Scientist: The target is a flagellar basal body rod protein of the FlgEFG family, from Gallaecimonas, and this sequence may be just one domain of it. The starting design is a 93-residue minibinder.

Target: MNTIMNHGVNLQYTAETRASDAAYTLARGNVNAEPLVELQVAKTESAAATKVIKTADEMLGTIIDTTA

Starting design: DKLKEMEKVLEQIEKLVKKIEKKIKKKVSKGKGKSKKYEKFLSLIKKFGKAIYDAAKELFKRFKKNPDNESKRLEISIIIKELKKILEDLLDQ

Co-folded model of the target and the binder:
Amino acid sequence: MNTIMNHGVNLQYTAETRASDAAYTLARGNVNAEPLVELQVAKTESAAATKVIKTADEMLGTIIDTTA
Amino acid sequence: DKLKEMEKVLEQIEKLVKKIEKKIKKKVSKGKGKSKKYEKFLSLIKKFGKAIYDAAKELFKRFKKNPDNESKRLEISIIIKELKKILEDLLDQ
């Protein structure tokens, strides 16, 4: 359980870092395709991290139910 | 005109950030007893949204500073609208 939560948090941290770097590039006036692509990657990473967190939450519920 | 359109888009972005923050507060309140890692995950979602919002605000300032540069204003408007779409996806996940 903790290992799965760690993966979700680490992936979201990667997503946030990528989004912040890309957002900074856009804000400085480097409006080109690269930071937009980076933002789309970050969005996909965040969606994946959310799925990992939801899976961990579901596994906790399933484990509790089956052990009773 | 295009300035008013972009003002509305920025307002929509601000509302999306507030909705994300409200959703996170609700999850934290319901998550009492959950791990610090879950709270860290939620804080990272909040930071993601704030980074997008800050970029949109800065780009809107540049949109206003370039009233005679149609090419630059179009590029900025497209990017701000993409930022809004990313926030919409973030709220829905």

Where does it sit?

Colleague: Its second and third helices lie along a mostly helical target surface, from Met5 to Arg28, through the loop at Gly29 and Val31, and on from Leu36 to Lys54. The structures and binding changes all come from a model's predictions, not from measurement. Each trial is compared with the template, the best design so far.

Scientist: What happens with lysine 34 to phenylalanine and alanine 55 to proline?

Colleague: The pair is computed to be strongly unfavorable, leaving no reliable pose. In the template, the binder's loop residue Lys34 forms a salt bridge with target Asp57, and Ala55, in helix 2, rests against target Ala23. Phenylalanine removes the charge and proline probably distorts the helix, but their effects can't be separated.

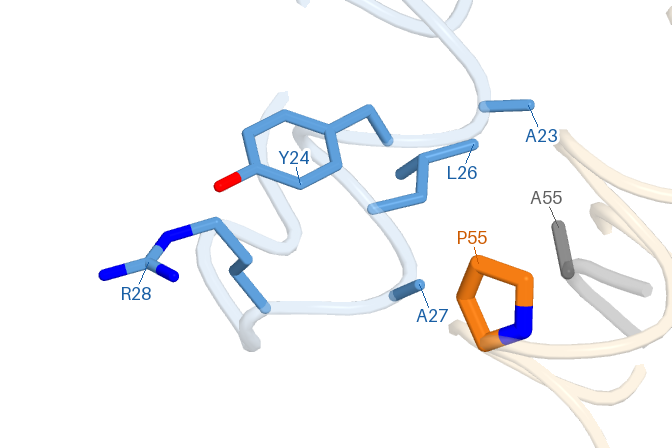
Alanine 55 to proline, overlaid on the template's pose near target Ala23 and Ala27, with the old side chain gray, the new one orange and target residues blue. In every panel, a dashed line is a polar contact in that particular model; the text follows the consensus of the predictions, so the two can differ.

Scientist: And leucine 44 to serine?

Colleague: Predicted binding is essentially unchanged. Leu44, in helix 2, lies against target Gln12, Tyr13 and Glu16. Serine gives up Tyr13 but hydrogen-bonds to Gln12 and Glu16, so polar bonds may make up for the lost packing.

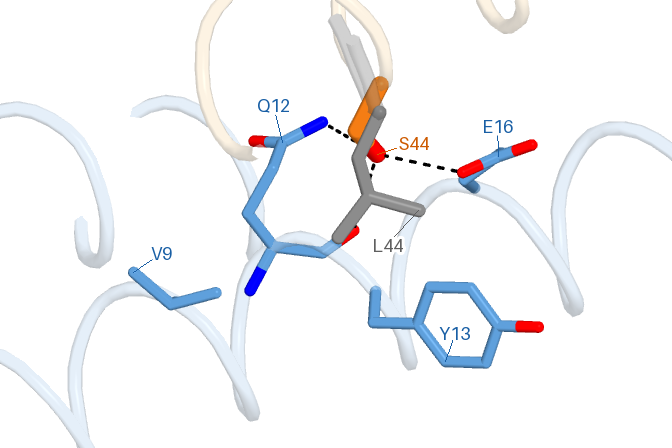
Leucine 44 to serine, beside target Gln12, Tyr13 and Glu16.

Scientist: What about leucine 44 to isoleucine?

Colleague: That variant is predicted to bind more weakly. Isoleucine meets the same target residues as leucine, so the local contacts don't explain it. Perhaps its branch near the backbone fits the helix poorly, without serine's hydrogen bonds to compensate.

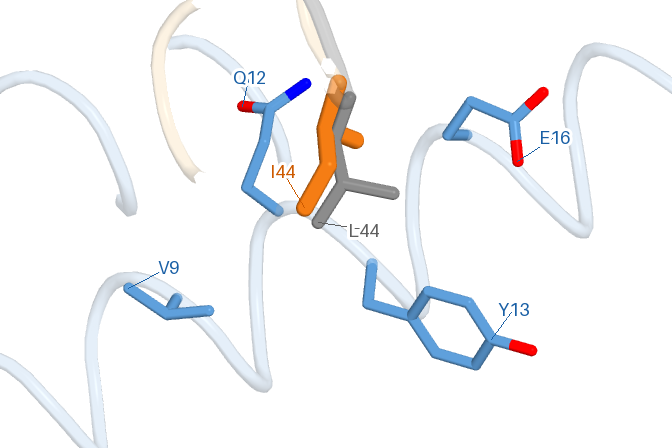
Leucine 44 to isoleucine, beside target Gln12, Tyr13 and Glu16.

Scientist: Lysine 47 to glycine, with glutamate 75 to arginine?

Colleague: Together they are computed to be neutral. Glycine in helix 2 loses most of Lys47's contact with target Glu16. In helix 3, Glu75 only grazes target Val31, while arginine leans on it and hydrogen-bonds to its backbone. The loss and gain may cancel.

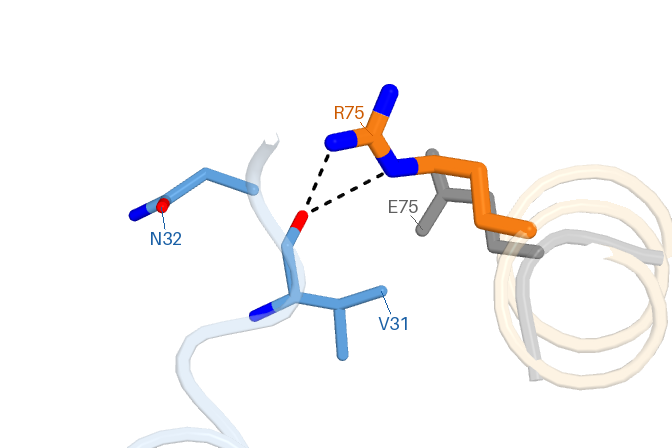
Glutamate 75 to arginine, near target Val31 and Asn32.

Scientist: How do phenylalanine 41 to histidine and arginine 62 to histidine fare?

Colleague: Predicted binding holds about level. Both sit in helix 2. His41 keeps phenylalanine's contacts with target Gln12, Ala49, Thr50 and Ile53 and adds a hydrogen bond to Thr50, so a polar ring seems acceptable. Arg62 hydrogen-bonds to the target backbone at Ala27 and Arg28, and histidine does so at Ala27 and Gly29.

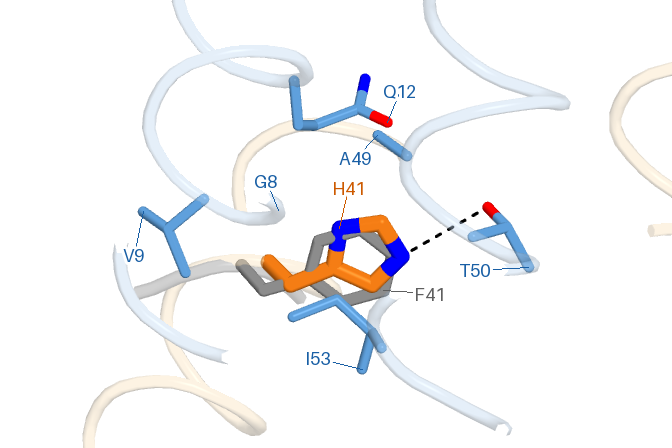
Phenylalanine 41 to histidine, among target Gln12, Ala49, Thr50 and Ile53.

Scientist: Aspartate 89 to glutamate?

Colleague: The mutation is computed to make little difference. Either acid reaches from helix 3 to form a salt bridge with target Lys43, whose flexible side chain presumably accommodates the extra length.

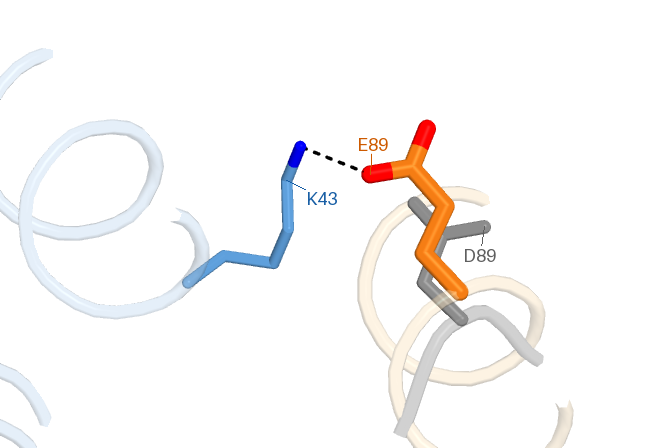
Aspartate 89 to glutamate, next to target Lys43.

Scientist: What comes of tyrosine 38 to phenylalanine plus leucine 59 to aspartate?

Colleague: This design is predicted to bind far more weakly, with no dependable placement. In the template's helix 2, Tyr38 contacts target Met5 and Ile53, and Leu59 contacts target Leu26. Putting a charge against that leucine looks costlier than removing a hydroxyl, though neither mutation is tested alone.

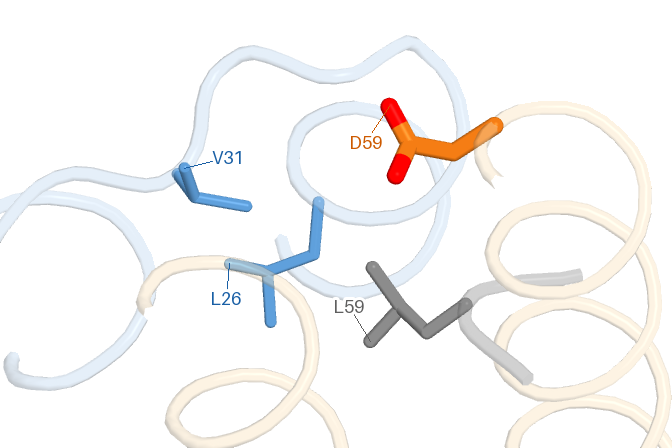
Leucine 59 to aspartate, overlaid on the template's pose by target Leu26 and Val31.

Scientist: Phenylalanine 48 to methionine and arginine 62 to methionine?

Colleague: They are computed to be highly unfavorable, and the pose becomes uncertain. Phe48, midway along helix 2, normally nestles among target Ala15, Glu16, Ala19 and Ala42. Small alanines leave room for a broad ring, which methionine may fill poorly. Met62 also cannot make arginine's side-chain hydrogen bonds, so either could be responsible.

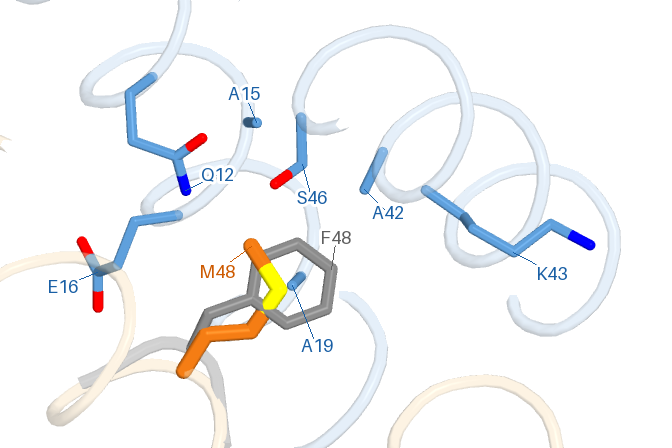
Phenylalanine 48 to methionine, overlaid on the template's pose among target Ala15, Glu16, Ala19 and Ala42.

Scientist: Suppose tyrosine 38 to phenylalanine is paired with phenylalanine 48 to isoleucine.

Colleague: Much weaker binding is predicted, without a settled pose. Isoleucine is hydrophobic but shorter than the ring, and may leave the space by the target's alanines unfilled. Still, Phe38 appears in both this pair and an earlier unfavorable one, so it can't be assumed harmless.

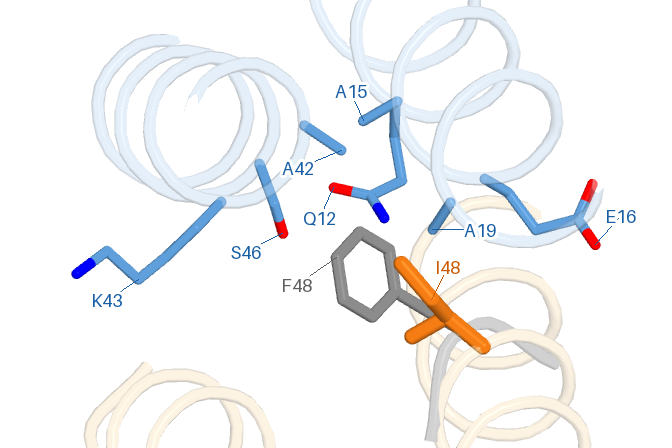
Phenylalanine 48 to isoleucine, overlaid on the template's pose among target Ala15, Glu16, Ala19 and Ala42.

Scientist: What does lysine 34 to arginine do?

Colleague: It is computed to be about neutral. Arginine keeps the charge but makes no lasting target contact, so the loop's salt bridge to target Asp57 seems dispensable. That points toward the proline as the trouble in the first trial.

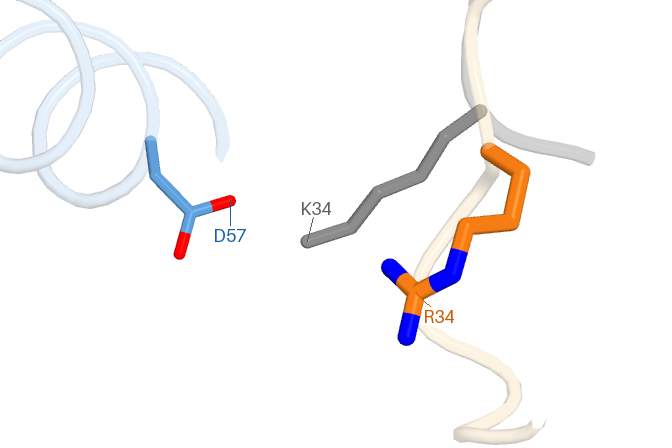
Lysine 34 to arginine, with target Asp57.

Scientist: And alanine 51 to serine?

Colleague: The variant is predicted to bind about as well. Ala51, in helix 2, sits against target Ser20, whereas serine only brushes Glu16, Ser20 and Ala23. Either small side chain apparently fits. Binder Arg62 also loses target Arg28 and bonds to the Leu26 backbone, with no evident cost.

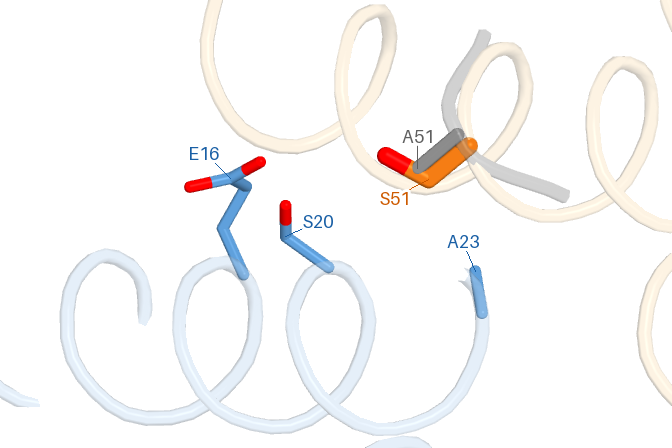
Alanine 51 to serine, facing target Glu16, Ser20 and Ala23.

Scientist: Phenylalanine 48 to glutamate, along with glutamate 58 to aspartate?

Colleague: That combination is computed to be very unfavorable, and no trustworthy complex emerges. Glu48 would put a negative charge among the target's alanines and beside its Glu16, a likely mismatch. Shortening Glu58, which touches target Ala27 from helix 2, looks milder but isn't isolated.

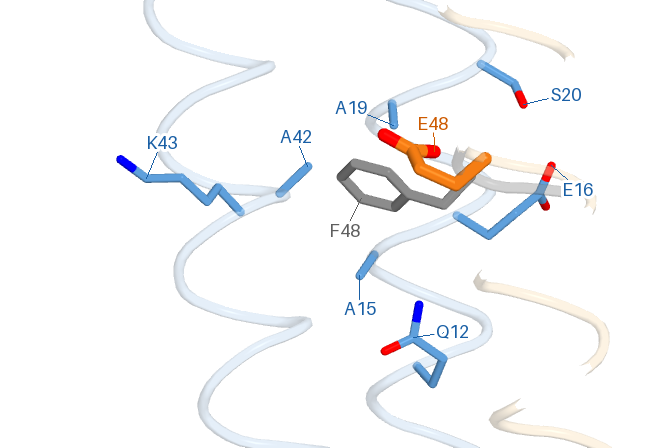
Phenylalanine 48 to glutamate, overlaid on the template's pose near target Ala15, Glu16 and Ala19.

Scientist: How about phenylalanine 48 to leucine with leucine 59 to glycine?

Colleague: The pair is predicted to bind much more weakly, with its position unresolved. Leucine lacks the ring's breadth, while glycine removes the side chain that meets target Leu26 and may loosen the helix. Every replacement of Phe48 so far fares badly, but always alongside another mutation.

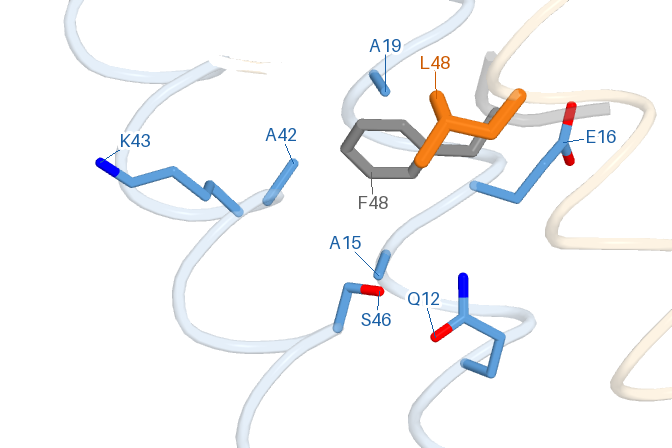
Phenylalanine 48 to leucine, overlaid on the template's pose among target Ala15, Glu16, Ala19 and Ala42.

Scientist: Lysine 37 to asparagine and isoleucine 52 to histidine?

Colleague: No real change in binding is predicted. At the start of helix 2, asparagine preserves Lys37's hydrogen bond to target Asn6 and lies against Met5 and Val9. Further along, both Ile52 and histidine only skim target Leu39, which may explain the tolerance.

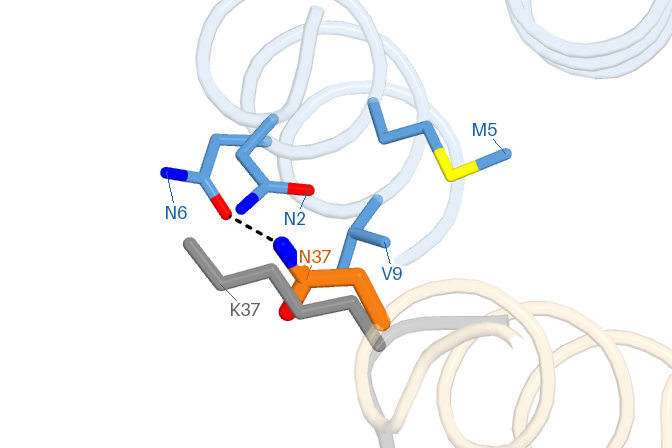
Lysine 37 to asparagine, near target Met5, Asn6 and Val9.

Scientist: What about glutamate 82 to arginine?

Colleague: It is computed to be severely unfavorable, with no convincing pose. Glu82, in helix 3, makes only slight contact with target Gln40, so the contacts don't account for this. Arginine might crowd the interface, or its positive charge might be unwelcome near target Lys43.

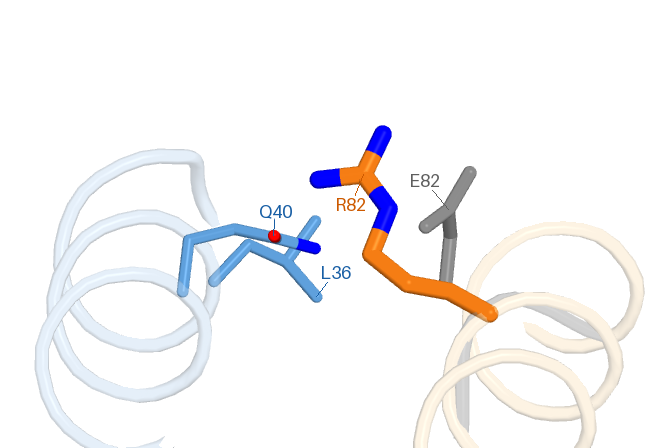
Glutamate 82 to arginine, overlaid on the template's pose beside target Leu36 and Gln40.

Scientist: And lysine 37 to arginine?

Colleague: Predicted binding stays much the same. Arginine keeps the hydrogen bond to target Asn6 and adds contact with Met5 and Val9, as asparagine does. This position seems to accept polar side chains of different lengths.

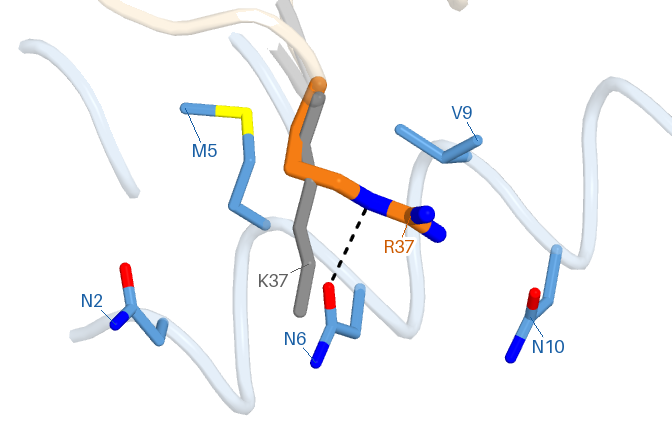
Lysine 37 to arginine, near target Met5, Asn6 and Val9.

Scientist: Glutamate 58 to serine, together with isoleucine 79 to valine?

Colleague: This design is predicted to bind more tightly and becomes the template. Ser58 still touches target Ala27, and Val79, in helix 3, keeps isoleucine's hydrophobic contacts with target Leu26, Val31 and Leu36. Binder Ile52 now presses against target Leu39, and binder Lys72 hydrogen-bonds to the target's Gly29 backbone. Smaller side chains may let the helices settle closer, though neither mutation can be credited alone.

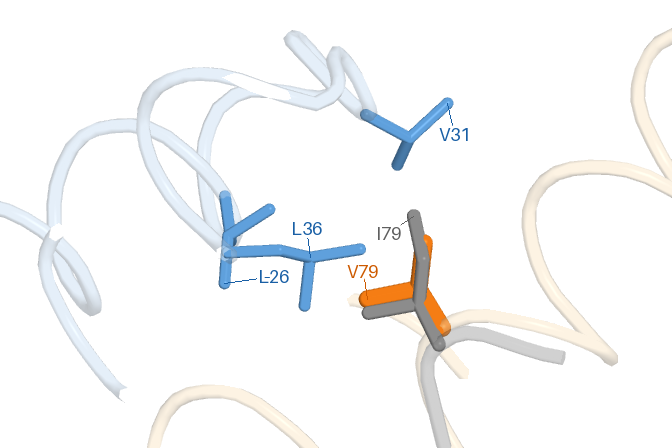
Isoleucine 79 to valine, among target Leu26, Val31 and Leu36.

Scientist: What does aspartate 1 to serine do on that template?

Colleague: The mutation is computed to be favorable and is carried forward. Neither residue at the binder's N-terminus makes a persistent target contact, so the interface offers no explanation.

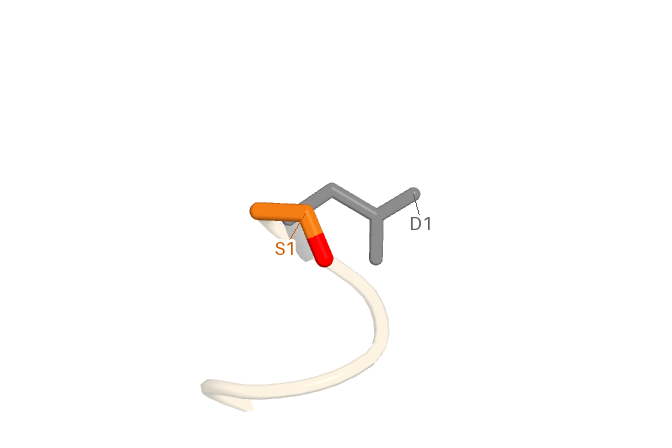
Aspartate 1 to serine, with no target residue close enough to draw.

Scientist: Which design is best overall?

Colleague: The one carrying aspartate 1 to serine, glutamate 58 to serine and isoleucine 79 to valine. It is predicted to bind far more tightly than the start, and its modelled interface is confident.

Final design: SKLKEMEKVLEQIEKLVKKIEKKIKKKVSKGKGKSKKYEKFLSLIKKFGKAIYDAAKSLFKRFKKNPDNESKRLEISIVIKELKKILEDLLDQ

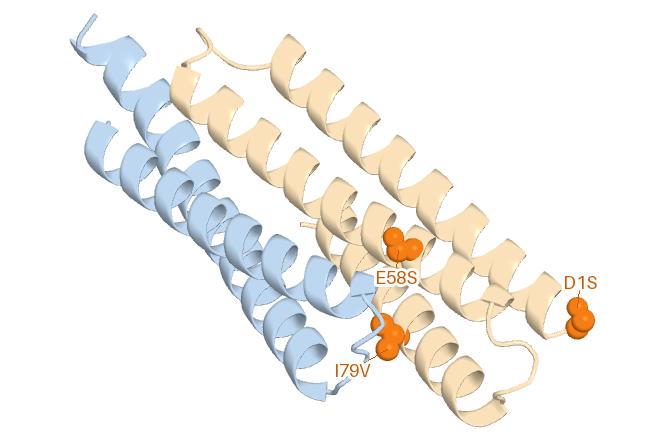
The final complex, with the target pale blue, the binder pale orange and the side chains that differ from the start as orange spheres.

Scientist: So what does this target want from a binder?

Colleague: The predictions favor an intact helix 2, with Phe48 among the target's alanines and Leu59 against target Leu26, although that evidence comes from paired mutations. They favor a compact hydrophobic residue at binder position 79, with valine and Ser58 doing best as a pair, and small residues at 51 and 55.

The binder's polar contacts allow more choice: a hydrogen-bonding side chain at 37 for target Asn6, arginine or histidine at 62 for the target backbone, and either acid at 89 for target Lys43. Position 41 accepts phenylalanine or histidine, and 44 accepts leucine or serine. The predictions argue against isoleucine at 44 and arginine at 82 and, less directly, against proline at 55, losing the ring at 48, and aspartate or glycine at 59.